# Side-chain swaps in a minibinder against a bacterial Hsp90 ATPase activator homologue

The target is a bacterial Activator of Hsp90 ATPase homologue 1/2-like C-terminal domain-containing protein, possibly a single domain of it: MFTNAIGAQVRRFEEREHEGVPARVVILERTYLAGMRDIWNAMTSPERLPRWFLPVSGELRQGGRYQLDGNAGGTITRCDPPRALDISWEFSGATSWVTVRLSPEGAGTLLVLEHIAPVGVMEAHWESFGPAATGTGWDLALMGLGLHLKDGRSVDQEEVERWSFSEPGRSFMRASTAAWAEVHIAAGEDRAVAQAMAQRTAAFYMGD

The starting design is a 78-residue minibinder: SKGLSLEEQAELVFQFVAMYFSFIPGRRFNPRKGDFLLRYVVDDPEDRKKVLALFNERVAQSDDEAAKDFARRYRESQ

The two are predicted to dock like this:
């Protein structure tokens, strides 16, 4: 069973321009009881990323390329330790962008993650799954980061897979996707449409 | 799926797999996810094996490592 031991996660969805292109942006905010430099290291170290996220290879510096094992790759477009990381998120010719910002927040560190996707690319996917497709994936990743930061443990991917089939994991998927539906509705989407998108995404994550 | 040729259905499955791995920082392949995508895209159960074969050909032509990993694991699970 995986739990968030500290703080509430804040979710937002926005439509805005990114470098002159209309974009859809999922935004996640979470405060961790950990130092800014420790979080930075966890997010950028090829030795730590496999313990909570995915193995990474490449030239891990501004201007370098990275590759997540079996997932996206891209260019590191901004690297300003310990506060700011910008990367492109590239897969099969489709490009989106991810930004991460760290800042002090009380006794801990506020992490703000944005995943920025251009409008007009892969619209069938958007119409089917909505913001939860990406947002729930980041909810899982930020939960894993929190577990890793708390006591240094590795988040076993087979354990996460078994948990995902269990009722607690299924409950997490339903709750996360429903939360993304609510911010989608708040941004102006019809409730029935947003809920249908979120329900399809939950079904996908649960393998239903 | 409505009005789509088998090749078009395979391309849509490929796009969903590519987009899911590109936008989902998820970690593990799960055969149920493959089953879901085929059911969602391919309404006619008799077409699903044909669409899967075309999807595998499409993946083989791409440089998409996550799609290749997904396709390999899905074949092994069948």
């Amino acid at each position: 069973m995986f739990t968030n031991a500290i703080g509430a996660q804040v979710r937002r969805f926005e439509e805005r321009e990114h470098e002159g292109v209309p974009a859809r942006v999922v935004i996640l905010e979470r405060t961790y009881l950990a130092g800014m430099r420790d979080i930075w290291n966890a997010m950028t170290s090829p030795e730590r990323l496999p313990r909570w996220f995915l193995p990474v290879s490449g030239e891990l510096r501004q201007g370098g390329r990275y590759q997540l094992d079996g997932n996206a790759g891209g260019t590191i477009t901004r690297c300003d330790p310990p506060r700011a990381l910008d990367i492109s998120w590239e897969f099969s010719g489709a490009t989106s962008w991810v930004t991460v910002r760290l800042s002090p927040e009380g006794a801990g560190t506020l992490l703000v993650l944005e995943h920025i996707a251009p409008v007009g690319v892969m619209e069938a996917h958007w119409e089917s799954f909505g913001p939860a497709a990406t947002g729930t994936g980041w909810d899982l990743a930020l939960m894993g980061l929190g577990l890793h930061l708390k006591d240094g443990r590795s988040v076993d991917q087979e354990e996460v897979e078994r948990w995902s089939f269990s009722e607690p994991g299924r409950s997490f998927m339903r709750a996360s996707t429903a939360a993304w539906a609510e911010v989608h509705i708040a941004a102006g989407e019809d409730r029935a449409v947003a809920q249908a998108m979120a329900q399809r995404t939950a079904a996908f994550y649960m393998g239903d | 799926s409505k009005g789509l040729s088998l090749e078009e259905q395979a391309e849509l499955v490929f796009q969903f797999v590519a987009m899911y791995f590109s936008f989902i920082p998820g970690r593990r392949f799960n055969p149920r996810k493959g089953d879901f995508l085929l059911r969602y895209v391919v309404d006619d159960p008799e077409d699903r094996k044909k669409v899967l074969a075309l999807f595998n050909e499409r993946v083989a032509q791409s440089d998409d490592e996550a799609a290749k990993d997904f396709a390999r694991r899905y074949r092994e699970s069948q």

The site spans helices, strands and loops of the target. Binder helix 1 runs from target H125 and F129 to the strand residues N71, W89 and F91, and the following loop reaches target F53, G137 and W138. Binder helix 2 lies against target F129, F165 and F204, while the start of helix 4 sits near target F91 and S92.

All structures and outcomes here come from computation, not from laboratory measurement. Each mutant is made from and compared with the baseline, the best design so far, which is initially the starting design. Swaps always refer to binder positions.

## 1. F21Y

F21Y, in helix 1, leaves predicted affinity about the same, and the baseline stands. Tyrosine keeps the backbone hydrogen bond to target N71, as expected of a bond that does not use the ring. Packing against target F91 is lost, as is the contact of binder R28 with target Q157, at no evident cost.

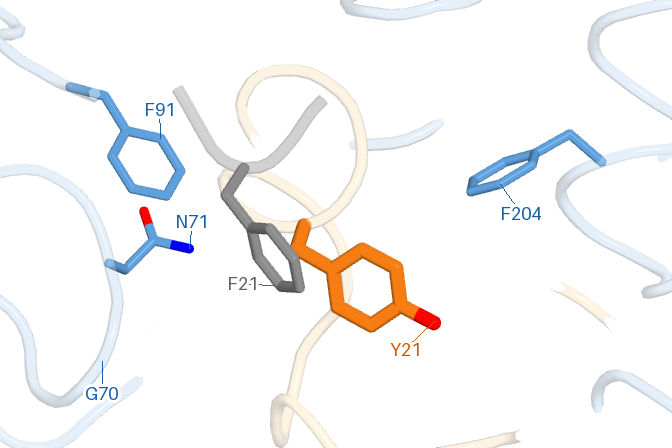
F21Y, with the old side chain in gray, the new one in orange, and target G70, N71, F91 and F204 in blue. In every panel, a dashed line is a polar contact in that particular model; a bond that most other predictions lack is treated as absent in the text.

## 2. F16W

The helix 1 swap F16W scores below the baseline. Phenylalanine rests against target A124, H125 and F129; tryptophan trades A124 for F204, and binder R39 loses its hydrogen bond to the target D208 backbone. The larger indole probably fits this helical surface less well.

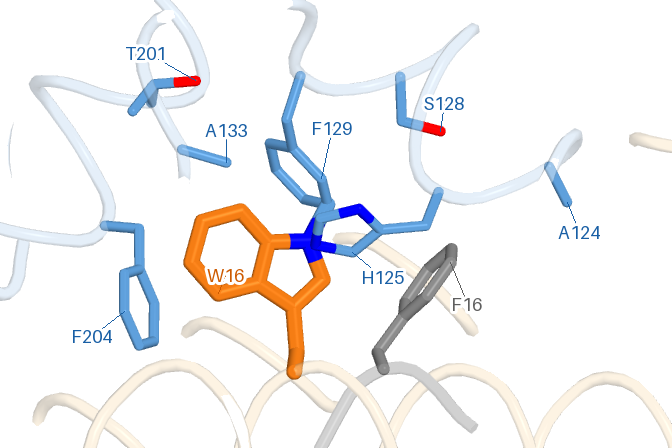
F16W beside target A124, H125, F129 and F204.

## 3. I24M and K33L

With I24M in the loop and K33L in helix 2, predicted affinity decreases. Methionine retains target Y205 and reaches L140, but gives up the backbone hydrogen bond to N71. Leucine keeps the lysine's contact with target F204 and loses Y205. Binder F21 and D64 also stop packing against target F91 and S92, respectively. Either swap could be responsible.

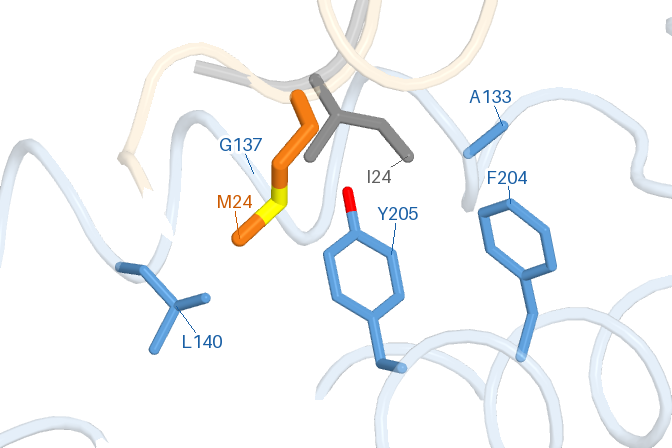
I24M among target A133, L140, F204 and Y205.

## 4. I24Y and Y40Q

Pairing I24Y with the helix 2 swap Y40Q puts the mutant far below the baseline. No reliable binding arrangement is predicted, so the new contacts are unknown. Previously, binder I24 met target N71 and Y205, while binder Y40 hydrogen-bonded to target S128 and lay against R200. Crowding at position 24 and loss of the ring at 40 are both plausible causes.

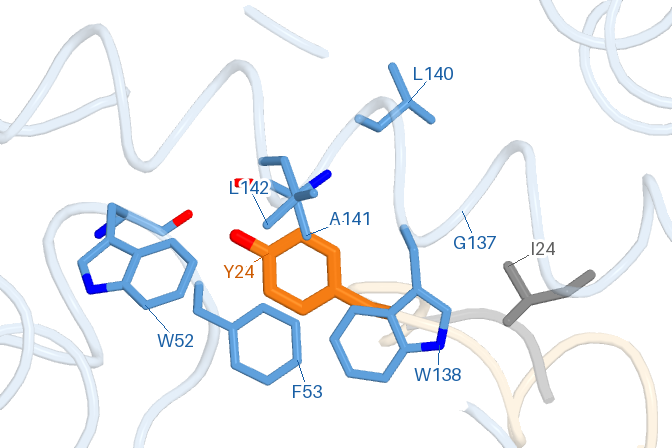
I24Y, laid onto the baseline pose, near target F53, G137, W138 and L140.

## 5. A67L

A67L, in helix 4, increases predicted affinity and enters the baseline. Alanine has no consistent target contact, whereas leucine just grazes target S92, and binder F36 gains a contact with target D208. These small changes do not fully explain the gain; leucine may help settle helix 4 at the edge of the site.

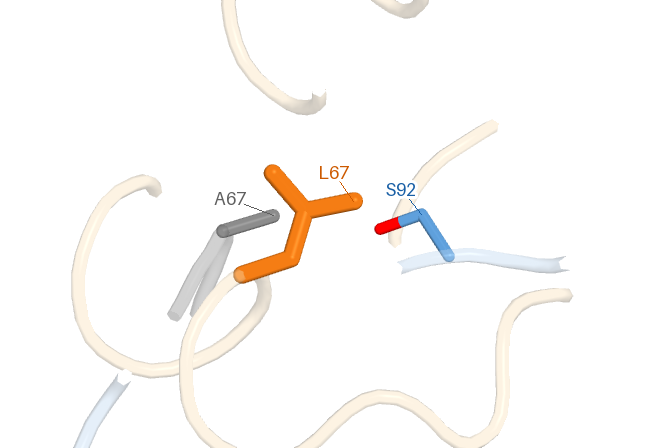
A67L next to target S92.

## 6. K33V

Predicted affinity decreases with K33V, and lysine stays. Its long side chain lies across target F204 and Y205, while valine reaches only F204. Leucine lost the same contact in mutant 3, suggesting that reach matters more than hydrophobicity here. Valine's β-branching may also suit helix 2 poorly.

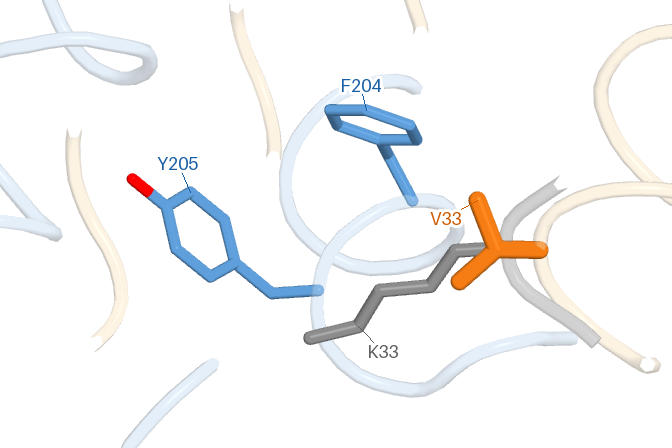
K33V with target F204 and Y205.

## 7. F16L and F23Y

The helix 1 pair F16L and F23Y scores below the baseline. Leucine keeps target H125 but loses A124 and F129. At position 23, packing against target T134 gives way to a backbone hydrogen bond with it and contacts with A117, M122 and H125. Binder K33 also gains hydrogen bonds to the target F204 and Y205 backbones. Losing the ring at 16 may outweigh these additions, although neither swap is tested alone.

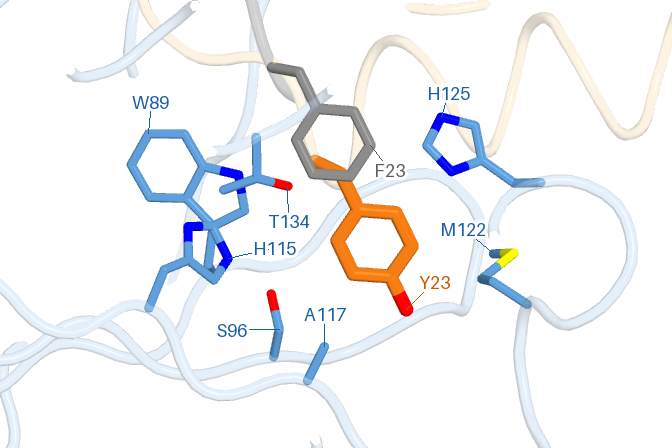
F23Y among target A117, M122, H125 and T134.

## 8. M19A and A66I

Together, M19A in helix 1 and A66I in helix 4 score above the baseline, and both are carried forward. Alanine still meets target M122 and H125, while isoleucine adds target N71 to G70 and F91. Binder S22 and F23 now reach target M122, and S22 bonds to the target F91 backbone. In exchange, binder Q15 leaves target M122, A18 leaves target F91, and F21 loses its bond to target N71. Less bulk at 19 may let helix 1 settle, or more at 66 may fill a gap; the credit cannot be divided.

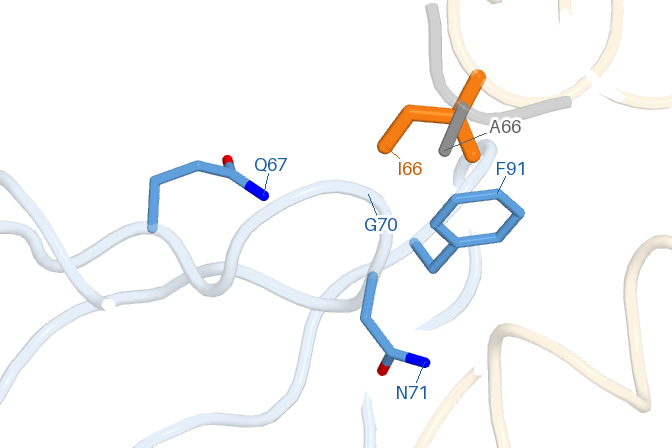
A66I beside target Q67, G70, N71 and F91.

## 9. I24V and L67T

Combining I24V with L67T decreases predicted affinity. Valine holds target A133 and Y205 but loses F204, and threonine only brushes target F91, against which leucine now rests. Binder K33 and L37 also lose target Y205 and F129, respectively. Both swaps remove nonpolar surface, which may loosen the packing at either place.

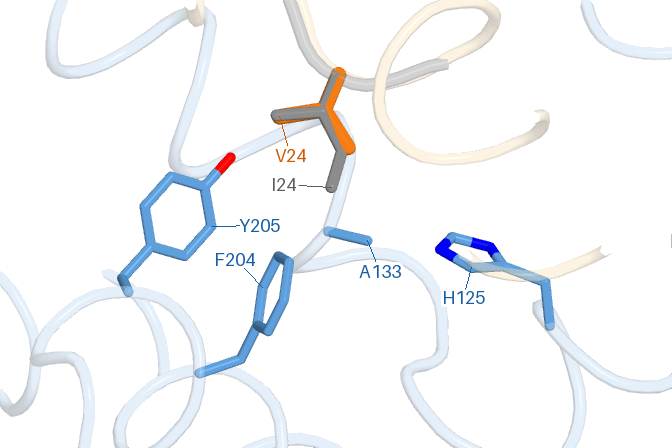
I24V near target A133, F204 and Y205.

## 10. A19W

A19W scores below the baseline. Tryptophan keeps alanine's contacts with target M122 and H125 and adds a hydrogen bond to H125, while binder Q15 regains target M122. However, binder S22 and F23 lose that same methionine. This reverses part of the change in mutant 8 and suggests that bulk at 19 holds the end of helix 1 away from the target.

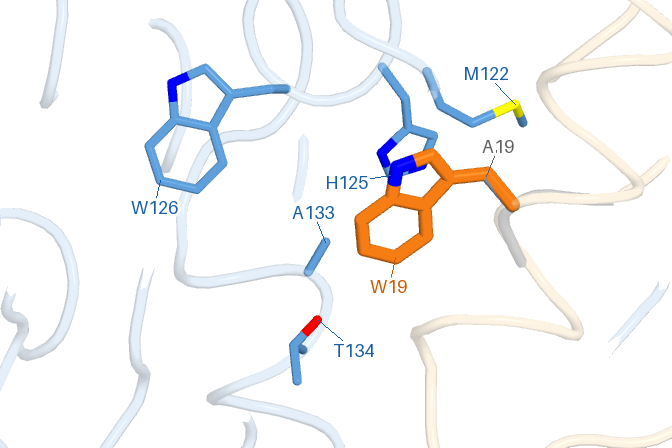
A19W with target M122, H125 and W126.

## 11. S22A

Predicted affinity increases with S22A, in helix 1, giving a new baseline. Alanine preserves the backbone hydrogen bond to target W89 and the contact with M122, but loses serine's hydrogen bond and packing with target F91. The contacts alone do not explain the improvement. Alanine favors helices, and the serine bond may not repay the cost of taking a hydroxyl out of water.

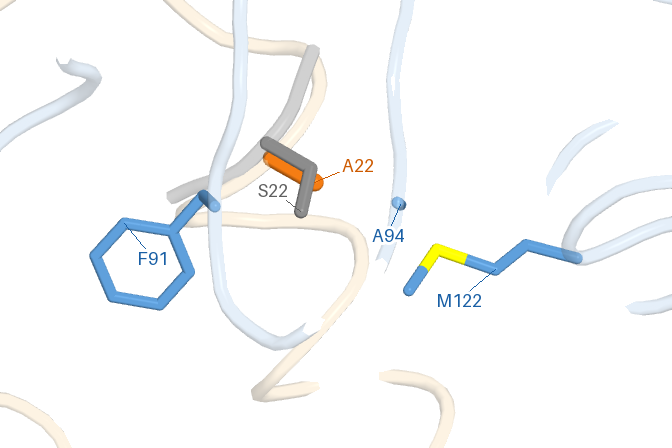
S22A near target F91, A94 and M122.

## 12. F21K

The F21K mutant falls below the baseline. Lysine still lies against target F91 and adds a hydrogen bond to the G70 backbone. Binder D64 gains a bond to target S92, while binder A22 loses target M122. A flexible, charged chain is probably a poorer partner for target F91 than an aromatic ring.

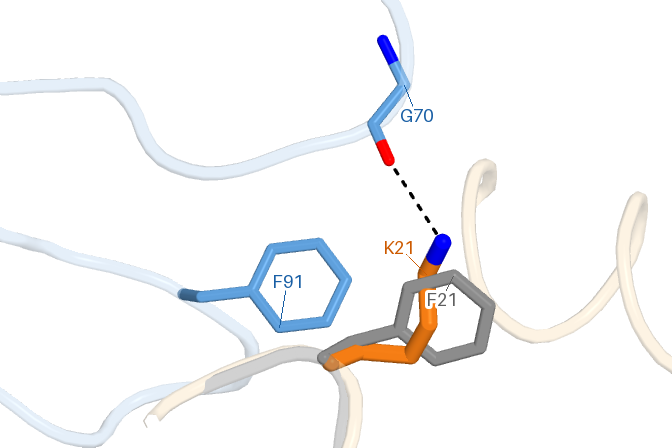
F21K beside target G70 and F91.

## 13. A19Y and F36K

With A19Y in helix 1 and F36K in helix 2, predicted affinity decreases sharply. Tyrosine keeps target M122 but loses H125. Lysine retains target F204 and D208 and bonds to the D208 backbone, yet leaves F129 and A203. Binder A22, I24 and P25 also lose target M122, F204 and F53, respectively. Crowding at 19 and a charge on the hydrophobic patch under 36 may both contribute.

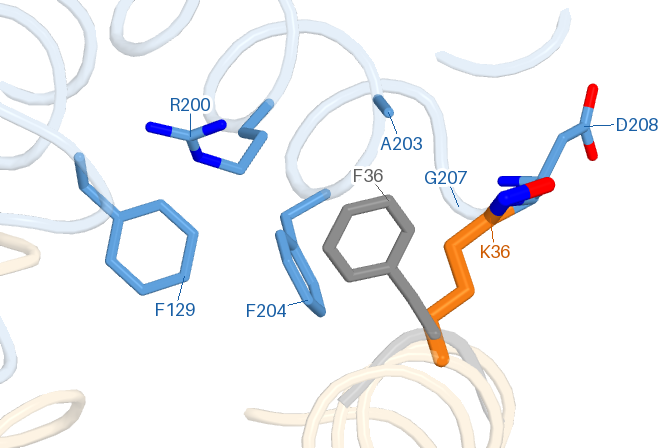
F36K among target F129, A203, F204 and D208.

## 14. R32P and D64L

R32P in helix 2, combined with D64L in the loop before helix 4, scores far below the baseline. Arginine lay against target F165 and G207; proline only skims F204 and G207. Leucine keeps aspartate's contacts with target F91 and S92. The binder shifts: its R73 forms a salt bridge with target E161 as its N30 loses a hydrogen bond there, and its A22 and I24 lose target M122 and F204, respectively. Proline may distort the helix, but its effect is not isolated.

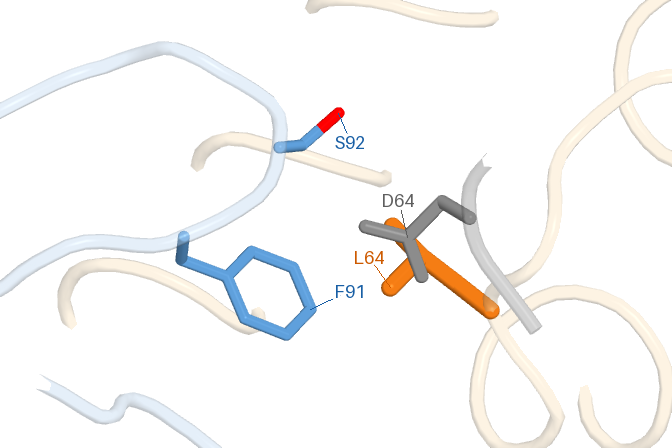
D64L next to target F91 and S92.

## 15. I24T and R28Q

The loop swaps I24T and R28Q score about level with the baseline and are not retained. Threonine keeps target Y205 and exchanges packing against A133 and F204 for backbone-mediated hydrogen bonds with N71 and A133. Glutamine loses arginine's faint contact with target G70. Binder F36 gains target R200, and binder K33 loses target Y205. The new polar bonds may offset the lost packing.

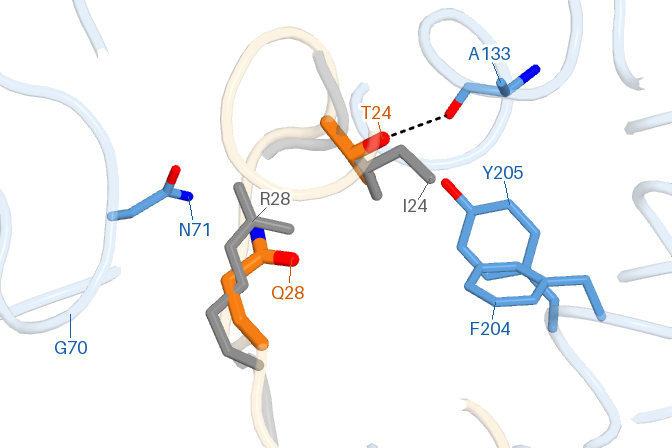
I24T and R28Q with target G70, N71, A133, F204 and Y205.

## 16. R27H and L37M

Predicted affinity decreases when R27H in the loop accompanies L37M in helix 2. Arginine has no lasting target contact, and histidine makes only glancing ones with target L54, G70 and N71. Methionine meets target F129 and F204 as leucine does, and binder R28 gains target Q157. The contacts leave this decrease unexplained.

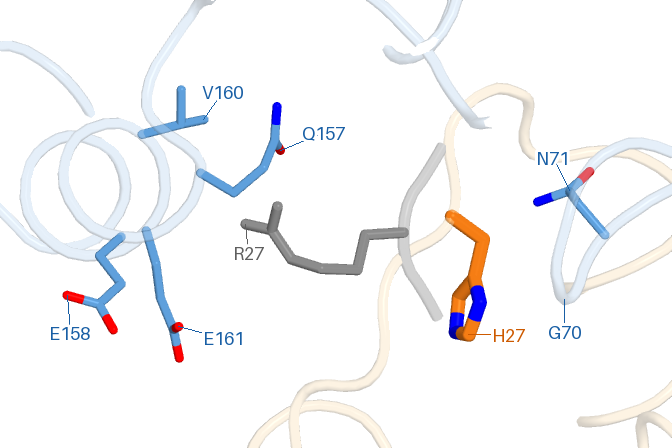
R27H near target G70, N71, Q157 and E161.

## 17. F21Y

F21Y, made on the current baseline, leaves predicted affinity essentially unchanged, and phenylalanine stays. Both rings rest against target F91. Binder R28 picks up target D69 and G70, while binder K33 loses target Y205. Taken with mutants 1 and 12, this suggests that position 21 prefers a ring and tolerates an added hydroxyl.

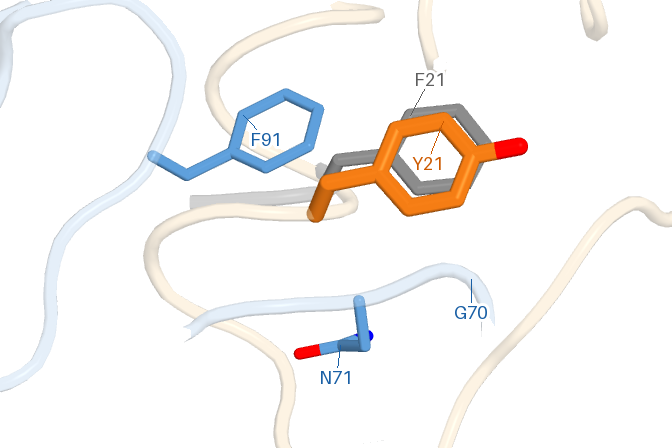
F21Y beside target G70, N71 and F91.

## 18. R27S and D64N

The loop swaps R27S and D64N score above the baseline and are both kept. Where arginine had no steady partner, serine hydrogen-bonds to target N71 through both backbone and side chain. Asparagine keeps target F91 and lets go of S92. Binder R28 gains hydrogen bonds to target Q157 and the F53 backbone, and binder F23 reaches target V121, although binder P25 and K33 lose target W89 and Y205, respectively. Serine may anchor the loop, but removing the charge at 64 could also contribute.

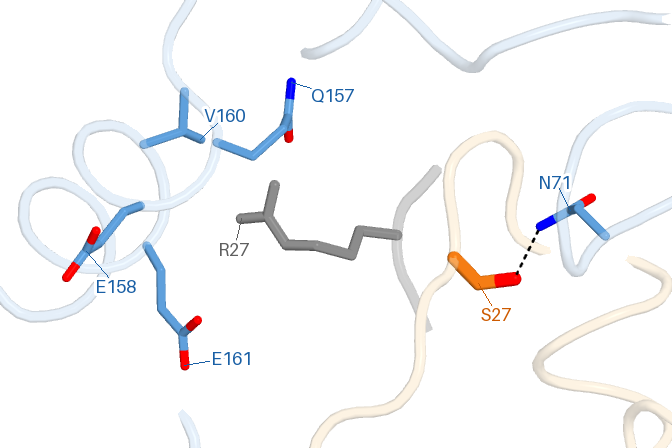
R27S with target N71, Q157 and E161.

## The final design

The best design carries M19A, S22A, R27S, D64N, A66I and A67L, and scores far above the start with a confidently predicted interface.

Its sequence is: SKGLSLEEQAELVFQFVAAYFAFIPGSRFNPRKGDFLLRYVVDDPEDRKKVLALFNERVAQSDNEILKDFARRYRESQ

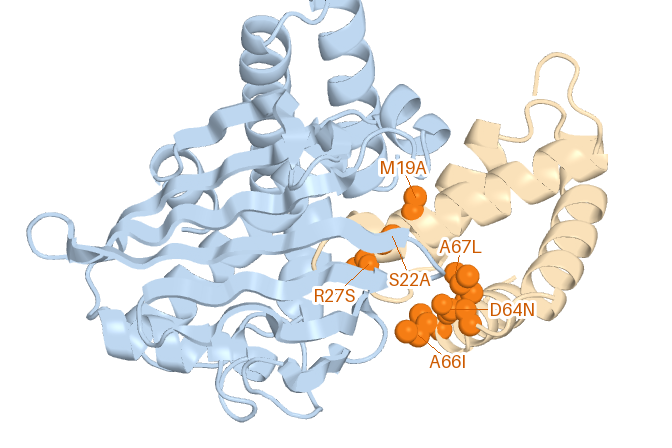
The whole final complex, with the target in pale blue, the binder in pale orange and the side chains that differ from the start as orange spheres.

## What the target wants from a binder

The predictions favor aromatic and aliphatic cover for the target's helical face around H125, F129 and F204, supplied by binder F16, Y20, F36 and L37. Phenylalanine is preferred to tryptophan at 16, and a long lysine to valine at 33, beside target F204 and Y205. Binder Y40 adds a hydrogen bond to target S128. Around target F91, the favored arrangement is phenylalanine or tyrosine at binder 21, leucine at 67 and, on paired evidence only, isoleucine at 66.

Near target M122, small side chains are favored, with alanine at binder 19 and 22 alongside the ring of F23. In the binder loop, P25 sits against target F53 and W138, and position 24 accommodates isoleucine or, together with R28Q, threonine. Neutral polar residues are favored as a pair at 27 and 64, with the serine bonding to target N71.

The predictions argue against tryptophan at binder 16 or 19, lysine at 21 and valine at 33. The largest losses come with I24Y plus Y40Q, A19Y plus F36K, and R32P plus D64L, where individual blame remains uncertain. An extra hydrogen bond is not enough to justify a swap: A19W and F21K each add one and decrease predicted affinity, whereas S22A removes one and increases it.